# A nanobody against a PaaI family thioesterase

The starting design was a nanobody (VHH) that sat across several strands and a neighboring loop of a PaaI family thioesterase from Ignisphaera aggregans. All structures and outcomes here were computed, not measured, and real binding may differ.

Target sequence: MSSDANSVIPPAMRNLLKIRDYREQHREKCISITLDVDPDVIDVRGNIHGSFIVLATIVAAENAAKMSIHEDEFLVAVNHSVNFLKQPETLSEIEISSCVSNRTDRLIYVTTTMSSLDTDIANSITIFIAEKFS

Starting nanobody: QLQLVESGGGLVQPGGSLRLSCAASGFQIIFYAMAWVRQPHGKGLEYIAQIFPNPDNKYYSDSVKGRFTISRDNAKNTLYLQMNSLKPEDTAMYYCAKSKPMEPGRITYKGQGTQVTVSS

This is the structural model for those sequences.
Amino acid sequence: MSSDANSVIPPAMRNLLKIRDYREQHREKCISITLDVDPDVIDVRGNIHGSFIVLATIVAAENAAKMSIHEDEFLVAVNHSVNFLKQPETLSEIEISSCVSNRTDRLIYVTTTMSSLDTDIANSITIFIAEKFS
Amino acid sequence: QLQLVESGGGLVQPGGSLRLSCAASGFQIIFYAMAWVRQPHGKGLEYIAQIFPNPDNKYYSDSVKGRFTISRDNAKNTLYLQMNSLKPEDTAMYYCAKSKPMEPGRITYKGQGTQVTVSS
Repeated sequence: MSSDANSVIPPAMRNLLKIRDYREQHREKCISITLDVDPDVIDVRGNIHGSFIVLATIVAAENAAKMSIHEDEFLVAVNHSVNFLKQPETLSEIEISSCVSNRTDRLIYVTTTMSSLDTDIANSITIFIAEKFS
Repeated sequence: QLQLVESGGGLVQPGGSLRLSCAASGFQIIFYAMAWVRQPHGKGLEYIAQIFPNPDNKYYSDSVKGRFTISRDNAKNTLYLQMNSLKPEDTAMYYCAKSKPMEPGRITYKGQGTQVTVSS
């Protein structure tokens, strides 16, 4: 059963990301975001814009990282590295999966994959710092 | 080109141990859930062990729990299965598999396999 997926997207970004579904697996510290294909994120060649890929992967990573912070902490992204792999031949819904791979002290490492059907479009590694509220 | 190459299989006596390796190329395992599945001769596939990008997240079937240990070395892009206290019913072709982390039971790629035979 899906919930209101937009609640996981900051209001400023909701016009950019049209989320169909959002799922969490708390034990595994993984999430997935399913996006509808929006014509505005497709270039004239029918490819997904690189800037959208960067935005979507870091948003997914942040949602995964939130499962590894304490109530008195907030996240600050300090690195986001993206590998652009392959554009799908047939563009369908986009799935983005992010998992926390490690947390050392205040550093949180997140791995992300973006795919459509059987095509891996991109993957990324994101590093967050967990900062304390004062 | 994606490849998963299993090795380390062979003939072993009951109670023995084997360590399987799976070398991945064409993709980086750090981004995926990885699994070992096995197929006894003439039977279907059995998922026996799974490991997530966070390597502390490991799952085992009841048939191997306590005897087998899955692990991953992301730097070597290699998946491992340590098999202890082997039994004749562990005889099977063993495959390394790749899945999306949120769909760990849906294999997106599987290797050619390595045979394990447990017999007196």

Numbering runs sequentially along each chain, not by an antibody scheme, and residues belong to the nanobody unless marked as the target's.

F31 and Y32 lay on the strands around target T113, while P53 and P101 rested against target C99. F52, N57 and Y59 gathered at the loop bearing target E28, and M102 lay against target R23 to Q25 and C30 to S32. K98 and K100 formed salt bridges with target D120 and E95, respectively. Each design below was made from, and compared with, the best so far, called the incumbent.

## The strand face and its edge

The first design combined F to T at position 31 with P to I at position 55. F31 had covered target T111, T113, N123, S124 and I125, whereas P55 only grazed target S101. The pair ranked far lower. The nanobody could not be placed reliably, and this design alone could not show which mutation was responsible.

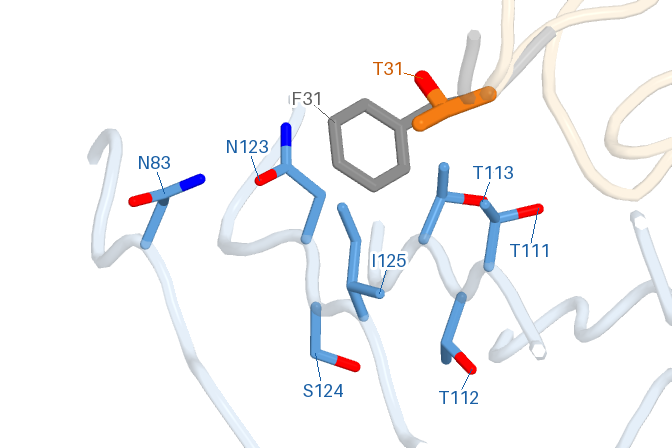
F to T at position 31, laid onto the earlier pose near target T111, T113 and I125, with the old side chain gray, the new one orange and target residues blue. Each close-up shows one of several predicted models, with close polar atoms joined by dashes; the text counts only contacts that most of the models share.

Next, F to T at position 31 was made alone, replacing the ring that lay on those strands. Predicted binding was again far weaker, with no dependable pose. This mutation was therefore damaging by itself, probably because a small polar threonine cannot cover the surface that a phenyl ring does.

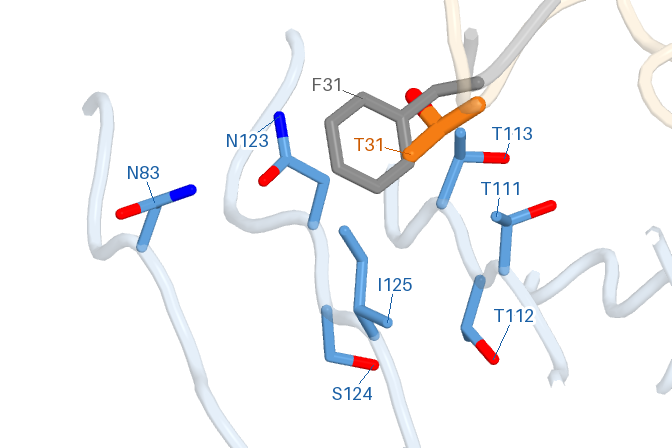
F to T at position 31, beside target T111, N123 and I125.

N to D at position 54 altered a side chain resting on target S101. The design ranked higher and became the incumbent. D54 kept that contact and added a salt bridge to target K29, suggesting a benefit from gaining negative charge with little change in shape.

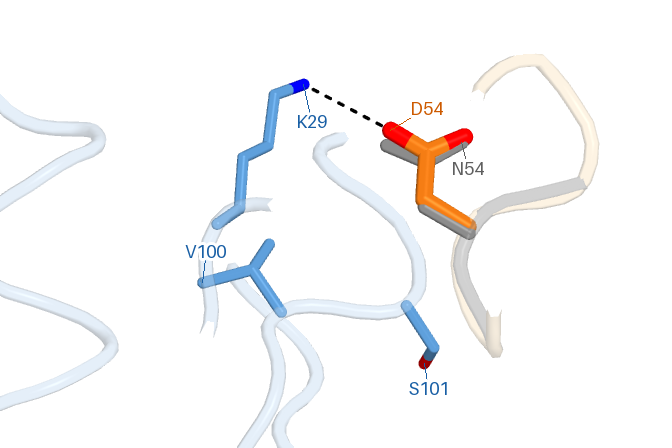
N to D at position 54, with target K29, V100 and S101.

## Around target E28, C99 and E95

F to R at position 52 replaced a ring lying against target E28. Predicted binding was about the same, so the incumbent stayed. R52 still touched target E28, and both it and the M102 backbone gained hydrogen bonds to target Q25. Losses elsewhere, including I30 against target T111 and F31 against target T113, may have offset these gains.

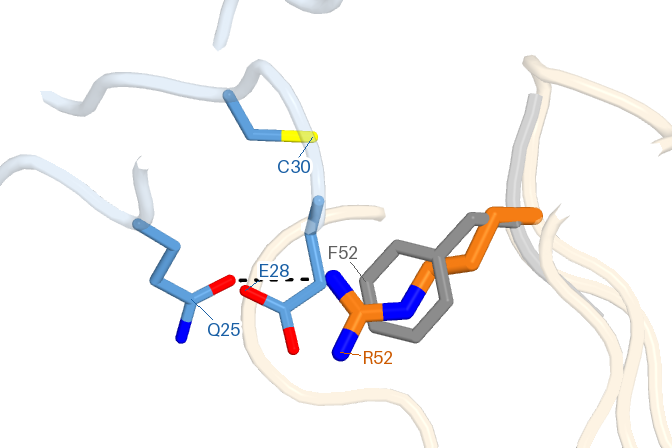
F to R at position 52, with target Q25, E28 and C30.

P to W at position 53 changed a residue seated on target C99. The calculation strongly disfavored it and gave no trustworthy pose. Tryptophan may have been too bulky for the site, or the binder's loop may have needed proline's rigidity.

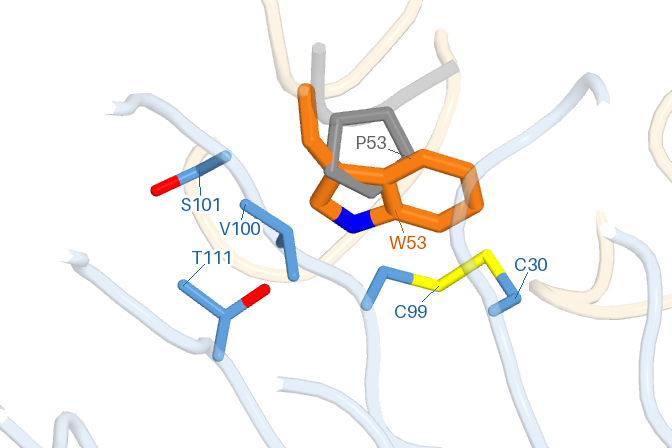
P to W at position 53, near target C30, C99 and S101.

E to R at position 103 reversed a negative charge that sat close to the similarly charged target E95. The ranking hardly moved, and the mutation was not kept. R103 did form a salt bridge with target E95, but such pairs can be worth little when water competes for the charges.

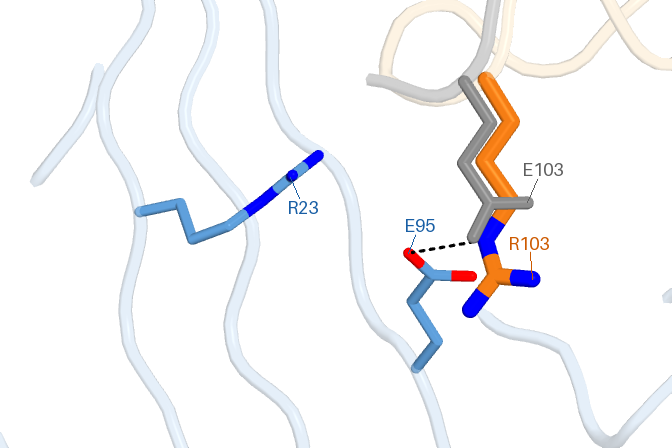
E to R at position 103, with target R23 and E95.

## The strands and the neighboring loop

F to A at position 31 came with F to Y at position 52. The old rings had touched the target's strand face and target E28, respectively. This design ranked worse. A31 reached only target N123, Y52 stayed against target E28, and Y59 lost its hydrogen bonds to the target loop. Reduced coverage at position 31 would fit the threonine result, although neither mutation was tested alone.

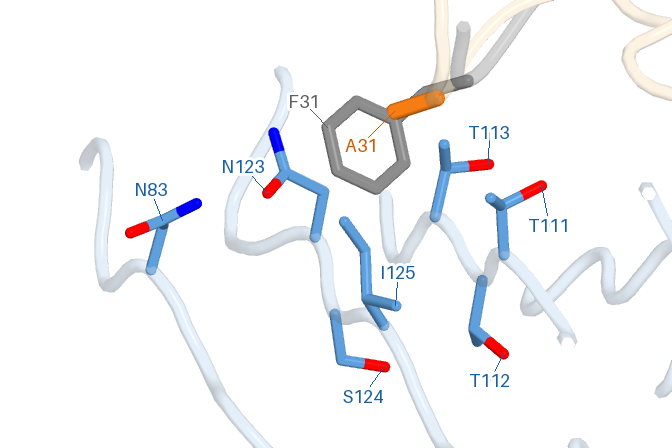
F to A at position 31, with target T111, T113 and N123.

Another design paired F to P at position 31 with D to N at position 54, changing both the ring on the strands and the partner of target K29. Predicted binding was weaker. P31 touched only target T113 and N123, and N54 kept target S101 without the salt bridge. Earlier single mutations suggested that both changes contributed.

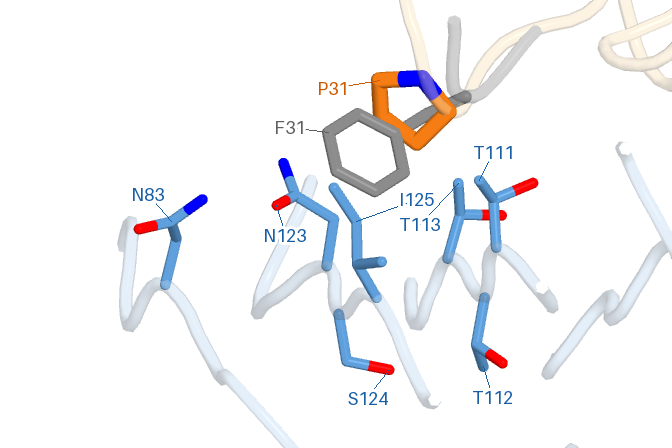
F to P at position 31, with target T113, N123 and I125.

## The loop at target R27 and E28

N to D at position 57 replaced an amide that hydrogen-bonded to the backbone of target R27 and E28. The design ranked about level with the incumbent and was set aside. D57 formed a salt bridge with target K29 in place of those bonds, apparently an even trade.

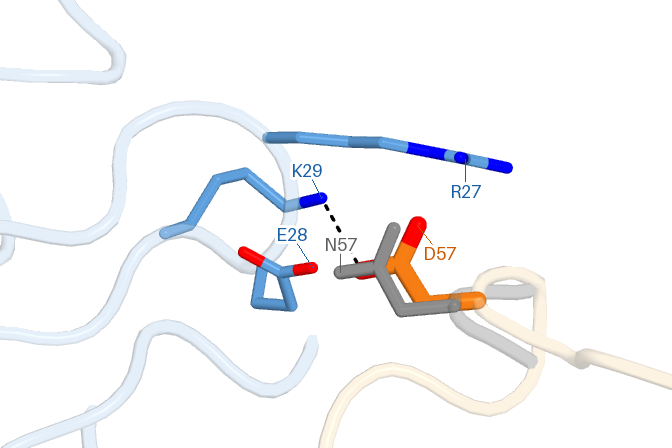
N to D at position 57, with target R27, E28 and K29.

D to G at position 54 removed the side chain that met target K29 and S101. This was predicted to diminish binding. Glycine merely brushed target V100 and S101, so lost packing and charge were plausible causes, perhaps along with a more flexible backbone.

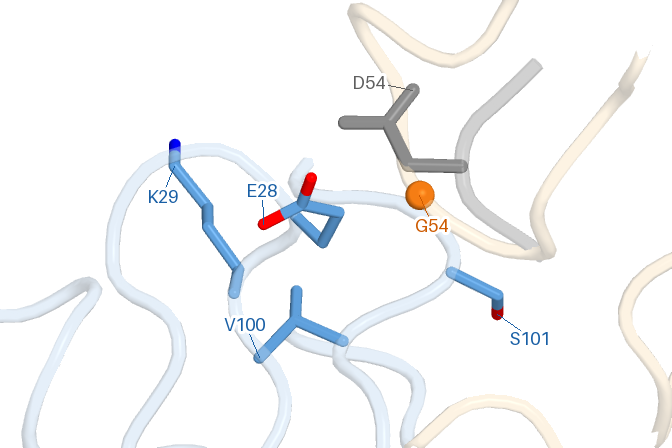
D to G at position 54, with target K29, V100 and S101.

Y to D at position 59 exchanged a tyrosine that lay against target R27 and E28 and hydrogen-bonded to both. The calculation favored this design, making it the incumbent. D59 itself scarcely reached target R27. Elsewhere, R106 gained a salt bridge to target E95, Y32 a hydrogen bond to target N123, and P101 a contact with target S97, while I30, F31 and N57 lost some contacts. The local contacts did not explain the gain, which may have come from the interface settling differently.

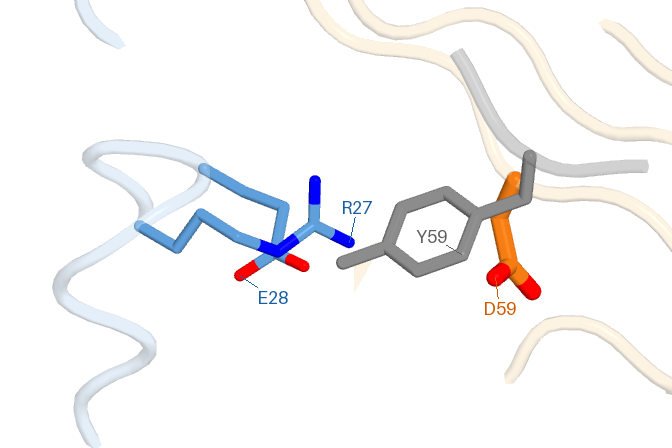
Y to D at position 59, with target R27 and E28.

F to N at position 52 was then combined with N to F at position 57. In the incumbent, F52 touched target E28 and C30, while N57 lay on target E28 and bonded to its backbone. Predicted binding was stronger, and both mutations were carried forward. N52 made little contact, but F57 lay against target R27 and E28. The carbon stretches of these charged side chains can support a ring, which may have fitted better here, though neither mutation could be credited separately.

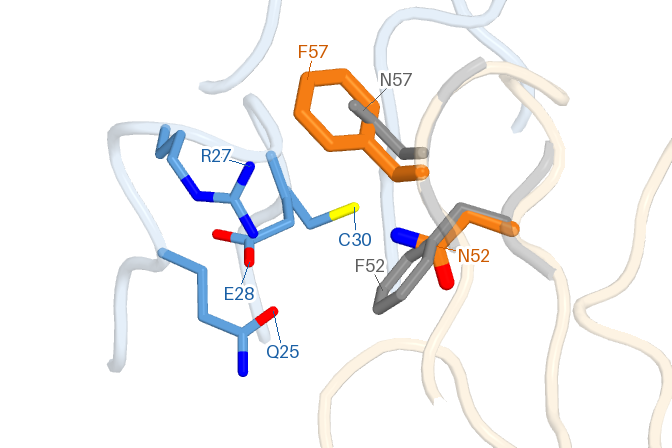
N to F at position 57 and F to N at position 52, with target R27, E28 and C30.

## From target D120 back to the loop

Y to E at position 32 replaced a residue that rested on target T113 and D120 and hydrogen-bonded to target D120 and N123. The design ranked lower. E32 lost those contacts and put a negative charge near target D120, so repulsion probably compounded the loss of the ring.

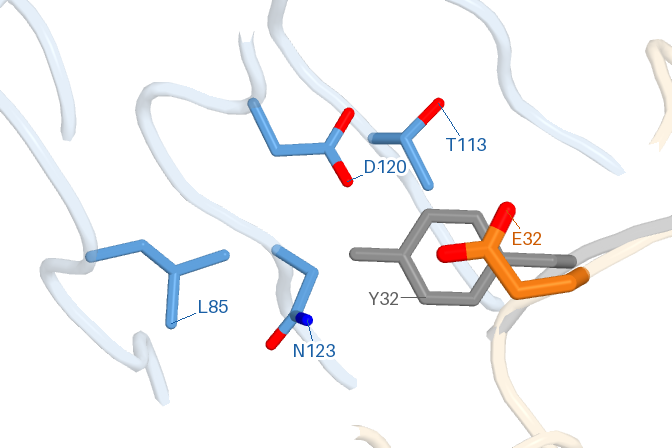
Y to E at position 32, with target T113, D120 and N123.

D to E at position 54 lengthened a side chain that, in this incumbent, touched target S101 but no longer bridged to target K29. The calculation disfavored it. E54 also touched target S101, leaving the result unexplained by contacts. Negative charge alone seemed insufficient, and aspartate's shorter reach may have mattered.

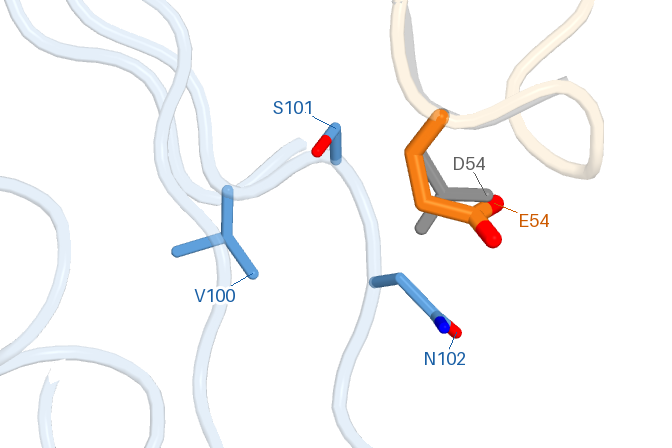
D to E at position 54, with target V100, S101 and N102.

F to Y at position 57 added a hydroxyl to the ring lying on target R27 and E28. Predicted binding was essentially unchanged, and F57 stayed. Y57 preserved the packing and added a hydrogen bond to the backbone of target R27, which perhaps only replaced a bond to water.

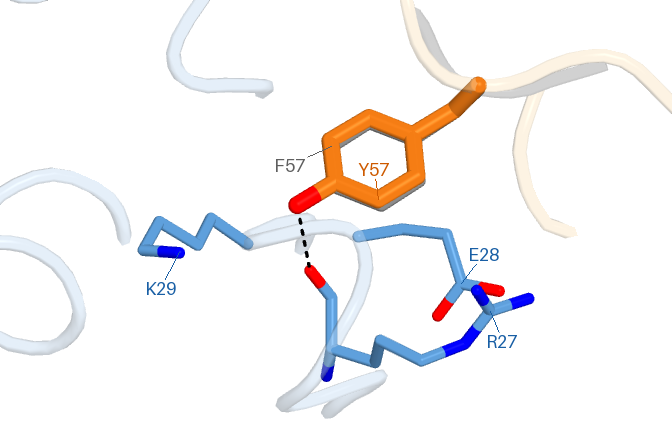
F to Y at position 57, with target R27, E28 and K29.

D to L at position 54 was paired with F to P at position 57, altering the contact with target S101 and the ring on target R27 and E28. The design ranked far worse, and its placement was too uncertain to interpret. Leucine may have suited the polar site poorly, or proline may have distorted the backbone, but their effects could not be separated.

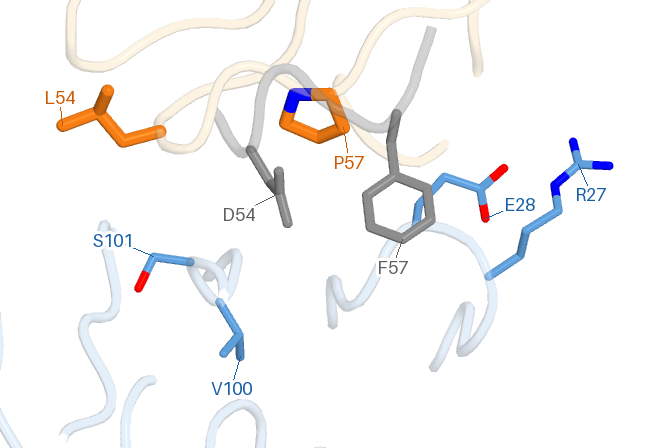
D to L at position 54 and F to P at position 57, with target R27, E28 and S101.

## The whole interface

The best design overall carried F to N at position 52, N to D at position 54, N to F at position 57 and Y to D at position 59. It ranked far higher than the start, and its interface was predicted with confidence.

Final nanobody: QLQLVESGGGLVQPGGSLRLSCAASGFQIIFYAMAWVRQPHGKGLEYIAQINPDPDFKDYSDSVKGRFTISRDNAKNTLYLQMNSLKPEDTAMYYCAKSKPMEPGRITYKGQGTQVTVSS

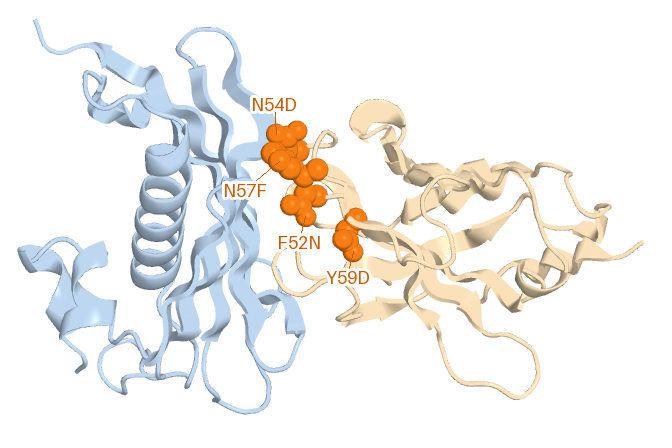
The final complex, with the target pale blue, the binder pale orange and side chains that differ from the start as orange spheres.

Against this target, the predictions favored aromatic coverage of the strands: F31 over target T111 and N123 to I125, and Y32 bonding to target D120 and N123. They also favored a compact proline at position 53 on target C99 and a short acidic aspartate at position 54 beside target S101. At the loop bearing target R27 and E28, they preferred phenylalanine or tyrosine at position 57 together with N52, and aspartate over tyrosine at position 59.

K98, K100 and R106 supplied positive partners for target D120, E95 and D118, while P101 and M102 provided nonpolar packing, although none of these was varied. Position 103 tolerated either charge.

The predictions argued against small residues at position 31, an acid at 32, great bulk at 53, and removing or lengthening the side chain at 54, as well as L54 combined with P57. An added hydrogen bond or salt bridge did not by itself ensure stronger predicted binding.